Scientist: The starting design is a minibinder against a single-stranded DNA-binding protein from Bacillota.

The target sequence is: MVDVNELLEEAIKEIDNLQENEIFLVRDLFKGYVWNRIPLKDRLLLGTLFLNQINKTGGNIQAIEKTSSNQQRYEKICK

The starting binder is: SNPELDEDIFELMEAFGGVLEGVKNLGPKHKVFMAVADSPKATVADVMRAAIAHLADLVVKVNAGNYSKKLRRFARRRYKRAKRLLKKLLAQ

A model of the two together, with the target as the first chain:
Amino acid sequence: MVDVNELLEEAIKEIDNLQENEIFLVRDLFKGYVWNRIPLKDRLLLGTLFLNQINKTGGNIQAIEKTSSNQQRYEKICK
Amino acid sequence: SNPELDEDIFELMEAFGGVLEGVKNLGPKHKVFMAVADSPKATVADVMRAAIAHLADLVVKVNAGNYSKKLRRFARRRYKRAKRLLKKLLAQ
């Protein structure tokens, strides 16, 4: 059983590897096979916590308009 | 399982996080949602029902309170979409 708080920490840590102005989805912060192994239930909680965390801290990440397929996008910005 | 539905549900839950951030004092359904979502026994449907119940209260709160039209519209749309997605999940 994977601790969702650990997944959130890993996602936040991966932000440091993004370049300025990169646009990403939460799943892009994980290797594809890692993401696919996370049970849907845990991914749901992770998605909720990630957007909430980004909105609370502000910082270098901004939620931007969703894709045409309704996926939430984020952008790394330099302040 | 249906990967497109799974992705739609995930996107809804991300948007739900945005509603949570926009509202002061989330109320008692926040604790209920977190407990259900963290439970090893809860199904995806259980988590969605808890989120929908929480969203229903948030829609009422944002409509009654001093919140932007943008947040009111966003919360209402997410509540409606959550109900549709739960219906699809239960039908498969």

How does it sit on the target?

Colleague: All the structures and binding effects here are computed predictions, not measurements. The binder's first helix supplies much of the interface. Its Phe10 nestles against target Trp35, Arg43, Leu44 and Gly47, its Ile9 and Met13 meet target Leu44, and its Glu14 hydrogen-bonds to target Tyr74. The second helix covers target Leu45 and Leu49, while the following loop and third helix gather around target Leu40 and Lys41. Each variant edits the best binder so far, called the reference, and is compared with it.

Scientist: What happens with p.Glu14Tyr in the first helix and p.Lys41Asp in the binder's loop?

Colleague: The variant comes out behind in the prediction and has no reliable pose. Binder Glu14 lies against target Gly47 and Gln72 while bonding to Tyr74, and a bulky ring may not fit there. The binder's own Lys41 has no stable target contact, but either edit could be responsible.

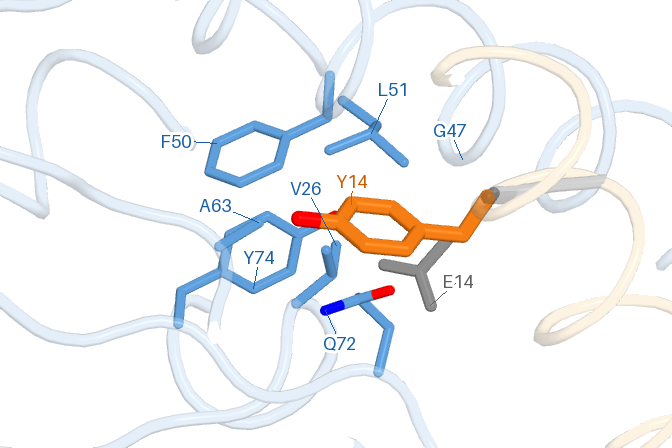
The p.Glu14Tyr edit is overlaid on the reference pose, with the old side chain gray, the new one orange and target residues, including Gly47, Gln72 and Tyr74, blue. These views use one predicted model apiece and draw its polar contacts as dashes; the text counts only contacts that most of the models share.

Scientist: And p.Glu11Asn, in the first helix?

Colleague: Predicted affinity rises sharply, and this becomes the reference. The glutamate touches target Asn70 and Gln71 and bonds to the Gln71 backbone, whereas asparagine simply rests against Gln71. Elsewhere, binder Phe33 reaches target Thr48, and hydrogen bonds form from binder Glu21 to target Asn55 and from the binder's Ala42 backbone to target Lys41. The local contacts don't explain the gain, though a shorter, neutral side chain may let the whole binder settle better.

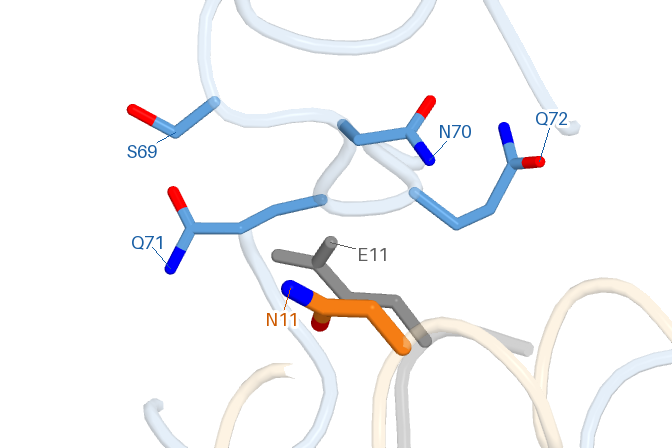
The p.Glu11Asn edit is shown beside target Ser69, Asn70, Gln71 and Gln72.

Scientist: What about p.Thr43Gln in the loop with p.Val44Trp in the third helix?

Colleague: The calculation strongly disfavors them. Binder Val44 fits against target Leu40, Lys41 and Leu44, while binder Thr43 only grazes that lysine. Tryptophan may be too large for the valine's place, but the variant cannot be positioned with confidence, and the edits aren't separated.

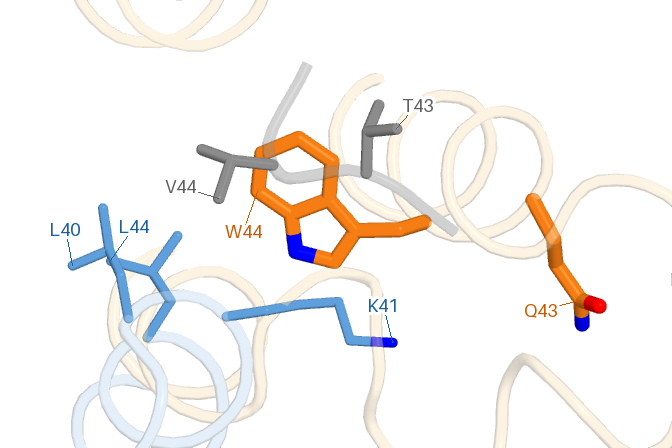
The p.Val44Trp and p.Thr43Gln edits are overlaid on the reference pose near target Leu40, Lys41 and Leu44.

Scientist: How does p.Phe10Ile fare alongside p.Thr43Trp?

Colleague: Predicted affinity falls steeply, and no dependable pose emerges. The first helix gives up the ring lying against target Trp35, Arg43, Leu44 and Gly47, and the loop gains bulk near target Lys41. Either could hurt.

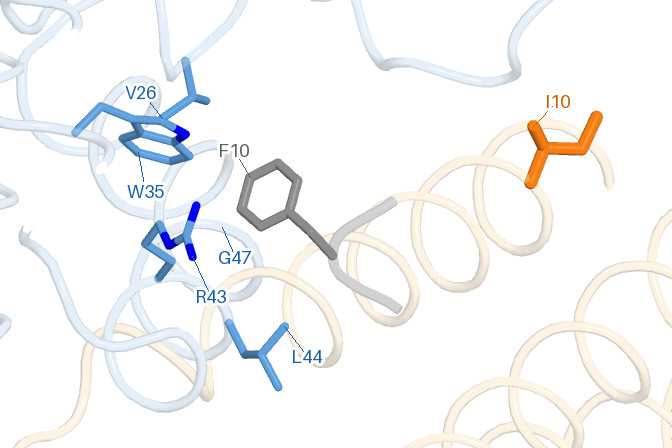
The p.Phe10Ile edit is overlaid on the reference pose among target Val26, Trp35, Arg43, Leu44 and Gly47.

Scientist: And p.Phe10Ile by itself?

Colleague: It also comes out far behind in the prediction, again with an uncertain pose, so this edit suffices for a large loss. Isoleucine is hydrophobic too, but being shorter and branched, it probably cannot fill the space the flat ring occupies.

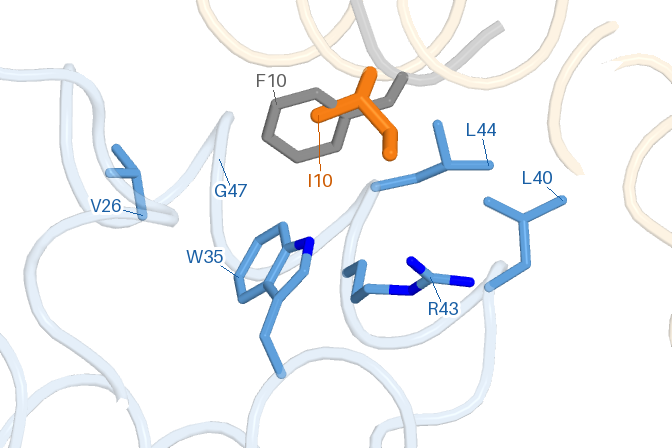
The p.Phe10Ile edit is shown with target Trp35, Leu40, Arg43 and Leu44.

Scientist: What do p.Ile9Leu and p.Ala15Asp do in the first helix?

Colleague: They are computed to be favorable, and both enter the reference. Leucine keeps isoleucine's contact with target Leu44. Alanine hardly reaches target Lys66, whereas aspartate forms a salt bridge with it. Binder Phe10 also picks up target Val26, although some packing elsewhere is lost. The charge pairing is a plausible reason for the gain, but neither edit is seen alone.

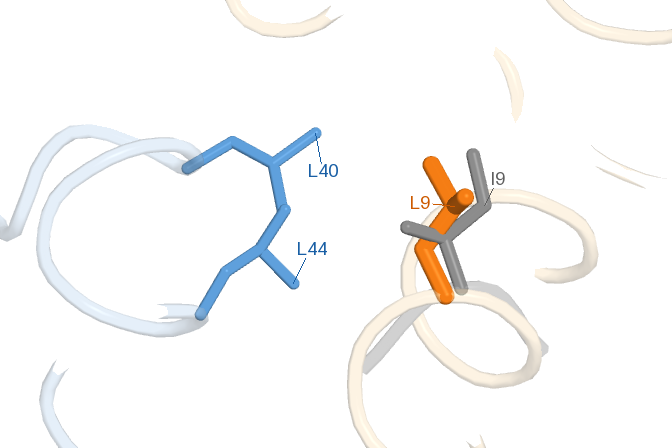
The p.Ile9Leu edit is shown next to target Leu40 and Leu44.

Scientist: How about p.Met34Val in the second helix with p.Val44Gln?

Colleague: That pair is computed to be highly unfavorable. Methionine reaches target Leu49, but the shorter valine makes no lasting contact. Glutamine at binder position 44 still meets target Leu40 and Lys41, though it brings a polar group to a largely nonpolar spot. Binder Leu9 also loses target Leu44, and the Ala42 backbone loses its bond to target Lys41. Poorer hydrophobic packing may explain the drop.

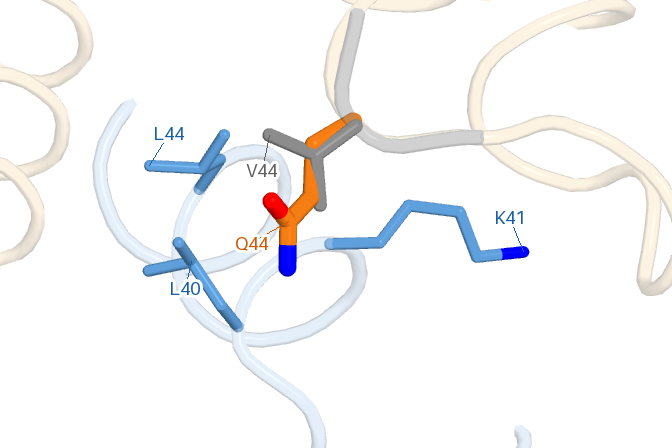
The p.Val44Gln edit is shown against target Leu40, Lys41 and Leu44.

Scientist: What does p.Pro40Ile do in the loop?

Colleague: Predicted affinity falls a long way, with no trustworthy pose. The proline only brushes target Lys41, so direct contact doesn't explain it. Its rigid ring may shape the loop so that the neighboring backbone can bond to that lysine.

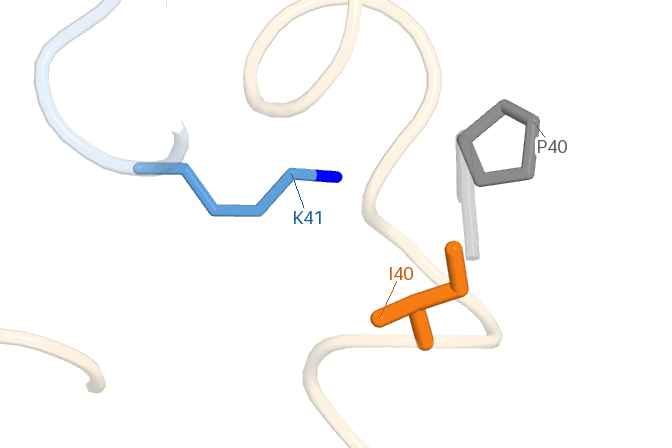
The p.Pro40Ile edit is overlaid on the reference pose beside target Lys41.

Scientist: And p.Glu21Ser in the first helix with p.Asp38Arg in the second?

Colleague: This variant comes out ahead in the prediction and becomes the reference. Serine gives up glutamate's contact with target Leu51 but still bonds to Asn55 and, through its backbone, to Asn52. Where aspartate skims target Leu45, arginine lies against it and hydrogen-bonds to target Asn5. Binder Glu14 also gains packing against target Leu51, Gln72 and Tyr74. Arginine's reach and serine's compact polarity may both help, but their shares are unknown.

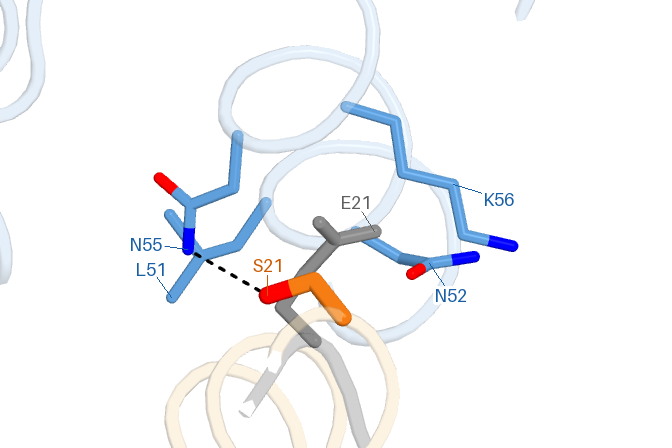
The p.Glu21Ser edit is shown with target Leu51, Asn52, Asn55 and Lys56.

Scientist: What comes of p.Glu14Gln with p.Met34Leu?

Colleague: Predicted affinity is about unchanged, so the reference stays. Glutamine keeps glutamate's packing and its hydrogen bond to target Tyr74, suggesting that the charge is dispensable. Leucine only grazes target Leu45 and Leu49, where methionine rests on Leu49, with no evident net cost.

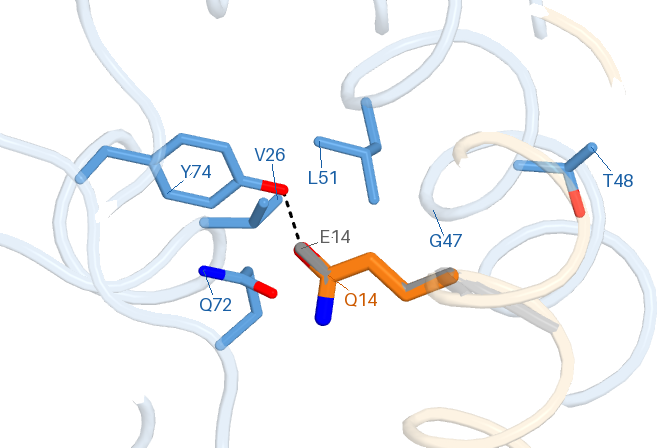
The p.Glu14Gln edit is shown among target Gly47, Leu51, Gln72 and Tyr74.

Scientist: What about p.Met13Asn in the first helix and p.Ala42Glu in the loop?

Colleague: They are heavily disfavored by the calculation, which finds no convincing pose. Binder Met13 leans on target Leu44, which a short, polar asparagine probably covers poorly. Glutamate might also disturb the loop where the Ala42 backbone bonds to target Lys41.

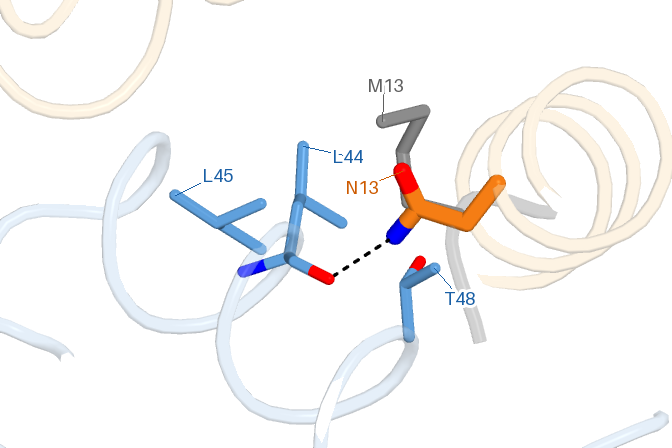
The p.Met13Asn edit is shown near target Leu44, Leu45 and Thr48.

Scientist: And p.Phe10Arg together with p.Glu14Asp?

Colleague: The variant comes out far behind in the prediction. Of the ring's target partners, arginine keeps only Leu44. Aspartate keeps only target Gln72 and loses the Tyr74 bond. A charge in the hydrophobic patch and a shortened reach at binder position 14 could both contribute.

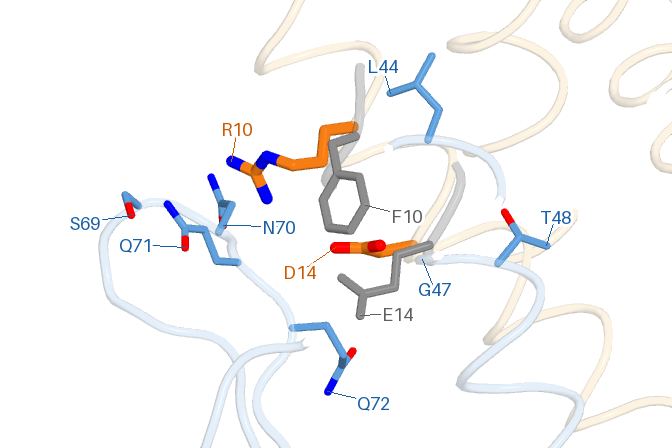
The p.Glu14Asp and p.Phe10Arg edits are shown with target Leu44, Gly47, Gln71 and Gln72.

Scientist: How do p.Met13Leu and, in the third helix, p.Arg49Lys compare?

Colleague: They come out roughly level in the prediction and aren't carried forward. Like methionine, leucine touches target Leu44, and its backbone bonds to target Thr48. Neither arginine nor lysine at binder position 49 engages the target steadily.

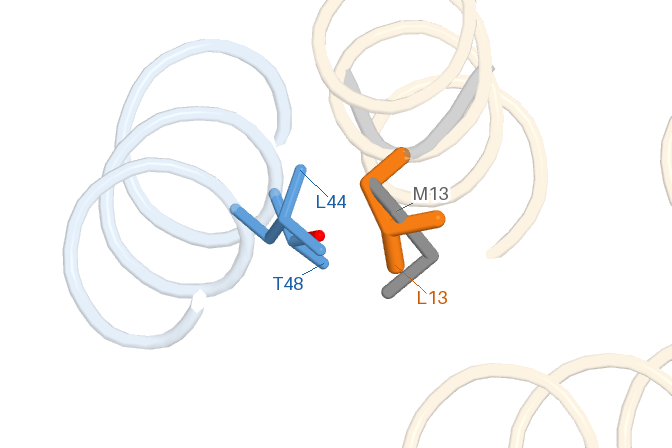
The p.Met13Leu edit is shown beside target Leu44 and Thr48.

Scientist: What happens with p.Gly17Leu and p.Ser21Leu, both in the first helix?

Colleague: Predicted affinity falls sharply, and the pose shifts. Glycine makes only glancing contact with target Thr48, Leu51 and Asn52, while its replacement presses on Gly47, Thr48 and Leu51. Binder Leu21 trades serine's hydrogen bonds for contact with target Leu51, Ala63 and Gln72, and binder Phe10 loses target Val26 and Gly47. The added bulk seems to push the helix out of place.

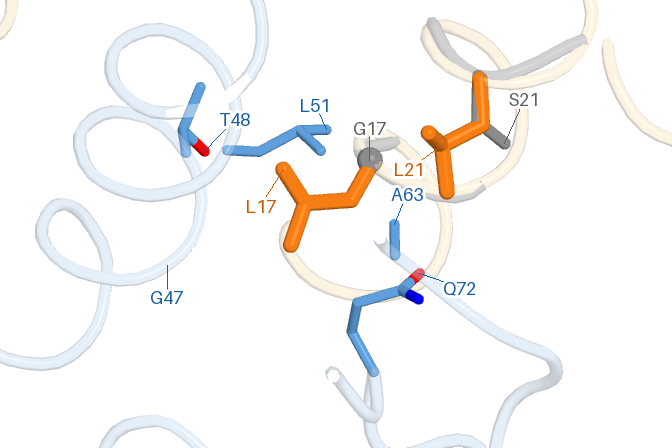
The p.Ser21Leu and p.Gly17Leu edits are shown near target Thr48, Leu51, Ala63 and Gln72, with the old binder overlaid on the new pose.

Scientist: And p.Ser21Tyr with p.Phe33Asp in the second helix?

Colleague: The combination is computed to be very unfavorable. Tyrosine meets target Asn55 and Lys56 and bonds to the Asn55 backbone, but lacks serine's hold on Asn52. Binder Phe33 rests on target Leu45, whereas aspartate finds no stable partner. Binder Met34 and Ala37 also lose target Leu49 and Leu45, respectively. The second helix's hydrophobic grip appears to loosen, though tyrosine may share the blame.

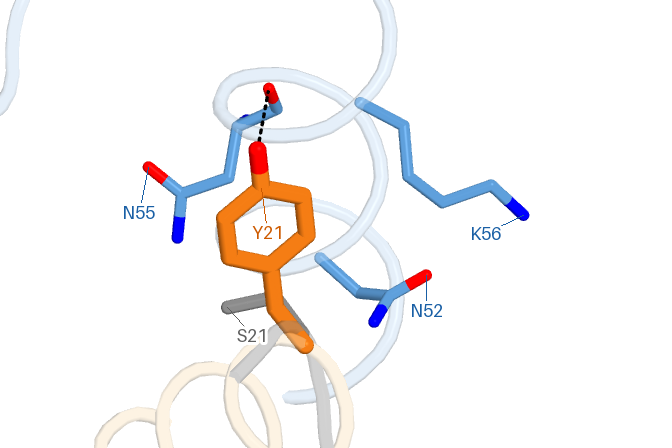
The p.Ser21Tyr edit is shown with target Asn52, Asn55 and Lys56.

Scientist: What does p.Phe10Lys do?

Colleague: The calculation strongly disfavors it. The ring's packing disappears, and lysine sits near the like charge of target Arg27. Binder Glu14 also loses its bond to target Tyr74. As with isoleucine and arginine, losing the ring is the likely problem, perhaps compounded here by repulsion.

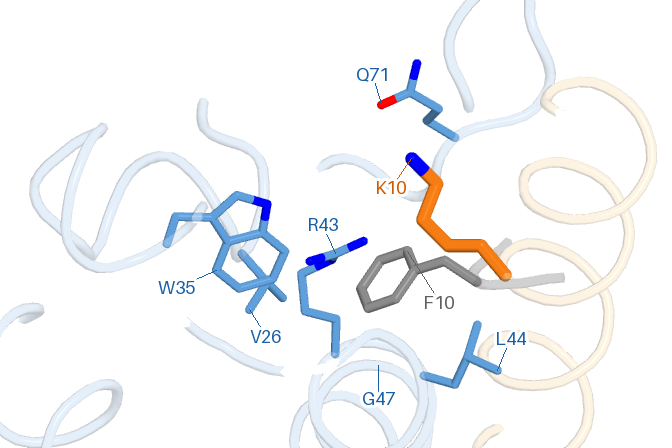
The p.Phe10Lys edit is shown among target Val26, Trp35, Arg43 and Leu44.

Scientist: And p.Met13Leu alone?

Colleague: Predicted affinity holds about steady, and the reference stays. The contact with target Leu44 and the backbone bond to target Thr48 persist, so either hydrophobic side chain seems to serve.

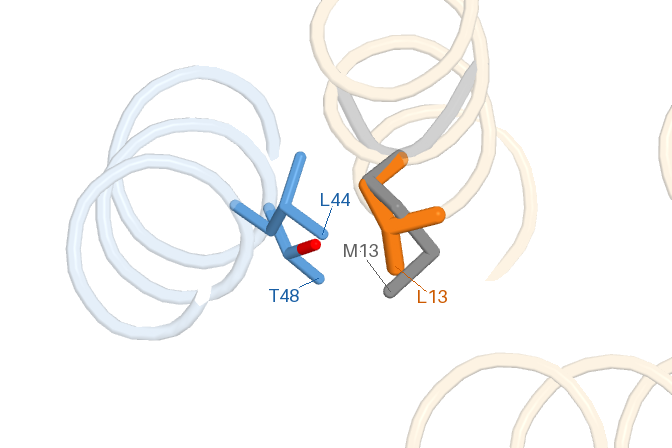
The p.Met13Leu edit is shown against target Leu44 and Thr48.

Scientist: Which design is best overall?

Colleague: The one carrying p.Ile9Leu, p.Glu11Asn, p.Ala15Asp, p.Glu21Ser and p.Asp38Arg. It comes out far ahead of the start in the prediction, with a confidently modelled interface.

Its sequence is: SNPELDEDLFNLMEDFGGVLSGVKNLGPKHKVFMAVARSPKATVADVMRAAIAHLADLVVKVNAGNYSKKLRRFARRRYKRAKRLLKKLLAQ

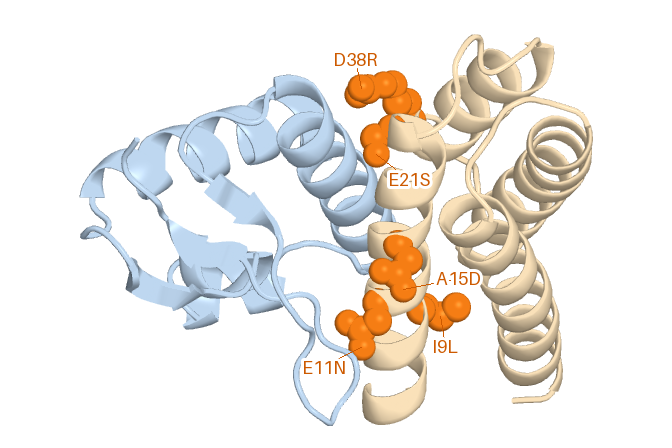
The whole final complex is shown with the target pale blue, the binder pale orange and the side chains that differ from the start as orange spheres.

Scientist: So what does this target want from a binder?

Colleague: The predictions favor a first helix anchored by Phe10 in the patch around target Val26, Trp35 and Leu44, with hydrophobic residues at binder positions 9 and 13 also covering Leu44. They prefer asparagine to glutamate at binder position 11, the only gain traced to a single edit. At position 14, glutamate or glutamine reaches target Tyr74. Binder Asp15 facing target Lys66, a small polar Ser21 by target Asn52 and Asn55, and Arg38 reaching target Asn5 are each favored as part of a pair.

Beyond that, they favor keeping binder positions 33 and 34 hydrophobic and long enough to approach target Leu45 and Leu49, with Pro40 in the loop and a compact Val44 beside target Leu40 and Lys41. The clearest things to avoid are the replacements seen at binder Phe10 and Pro40. Less certainly, since those edits come paired, the predictions disfavor bulk at binder positions 17 and 21, a shorter or aromatic residue at 14, polar residues at 13 and 33, and a large or polar one at 44.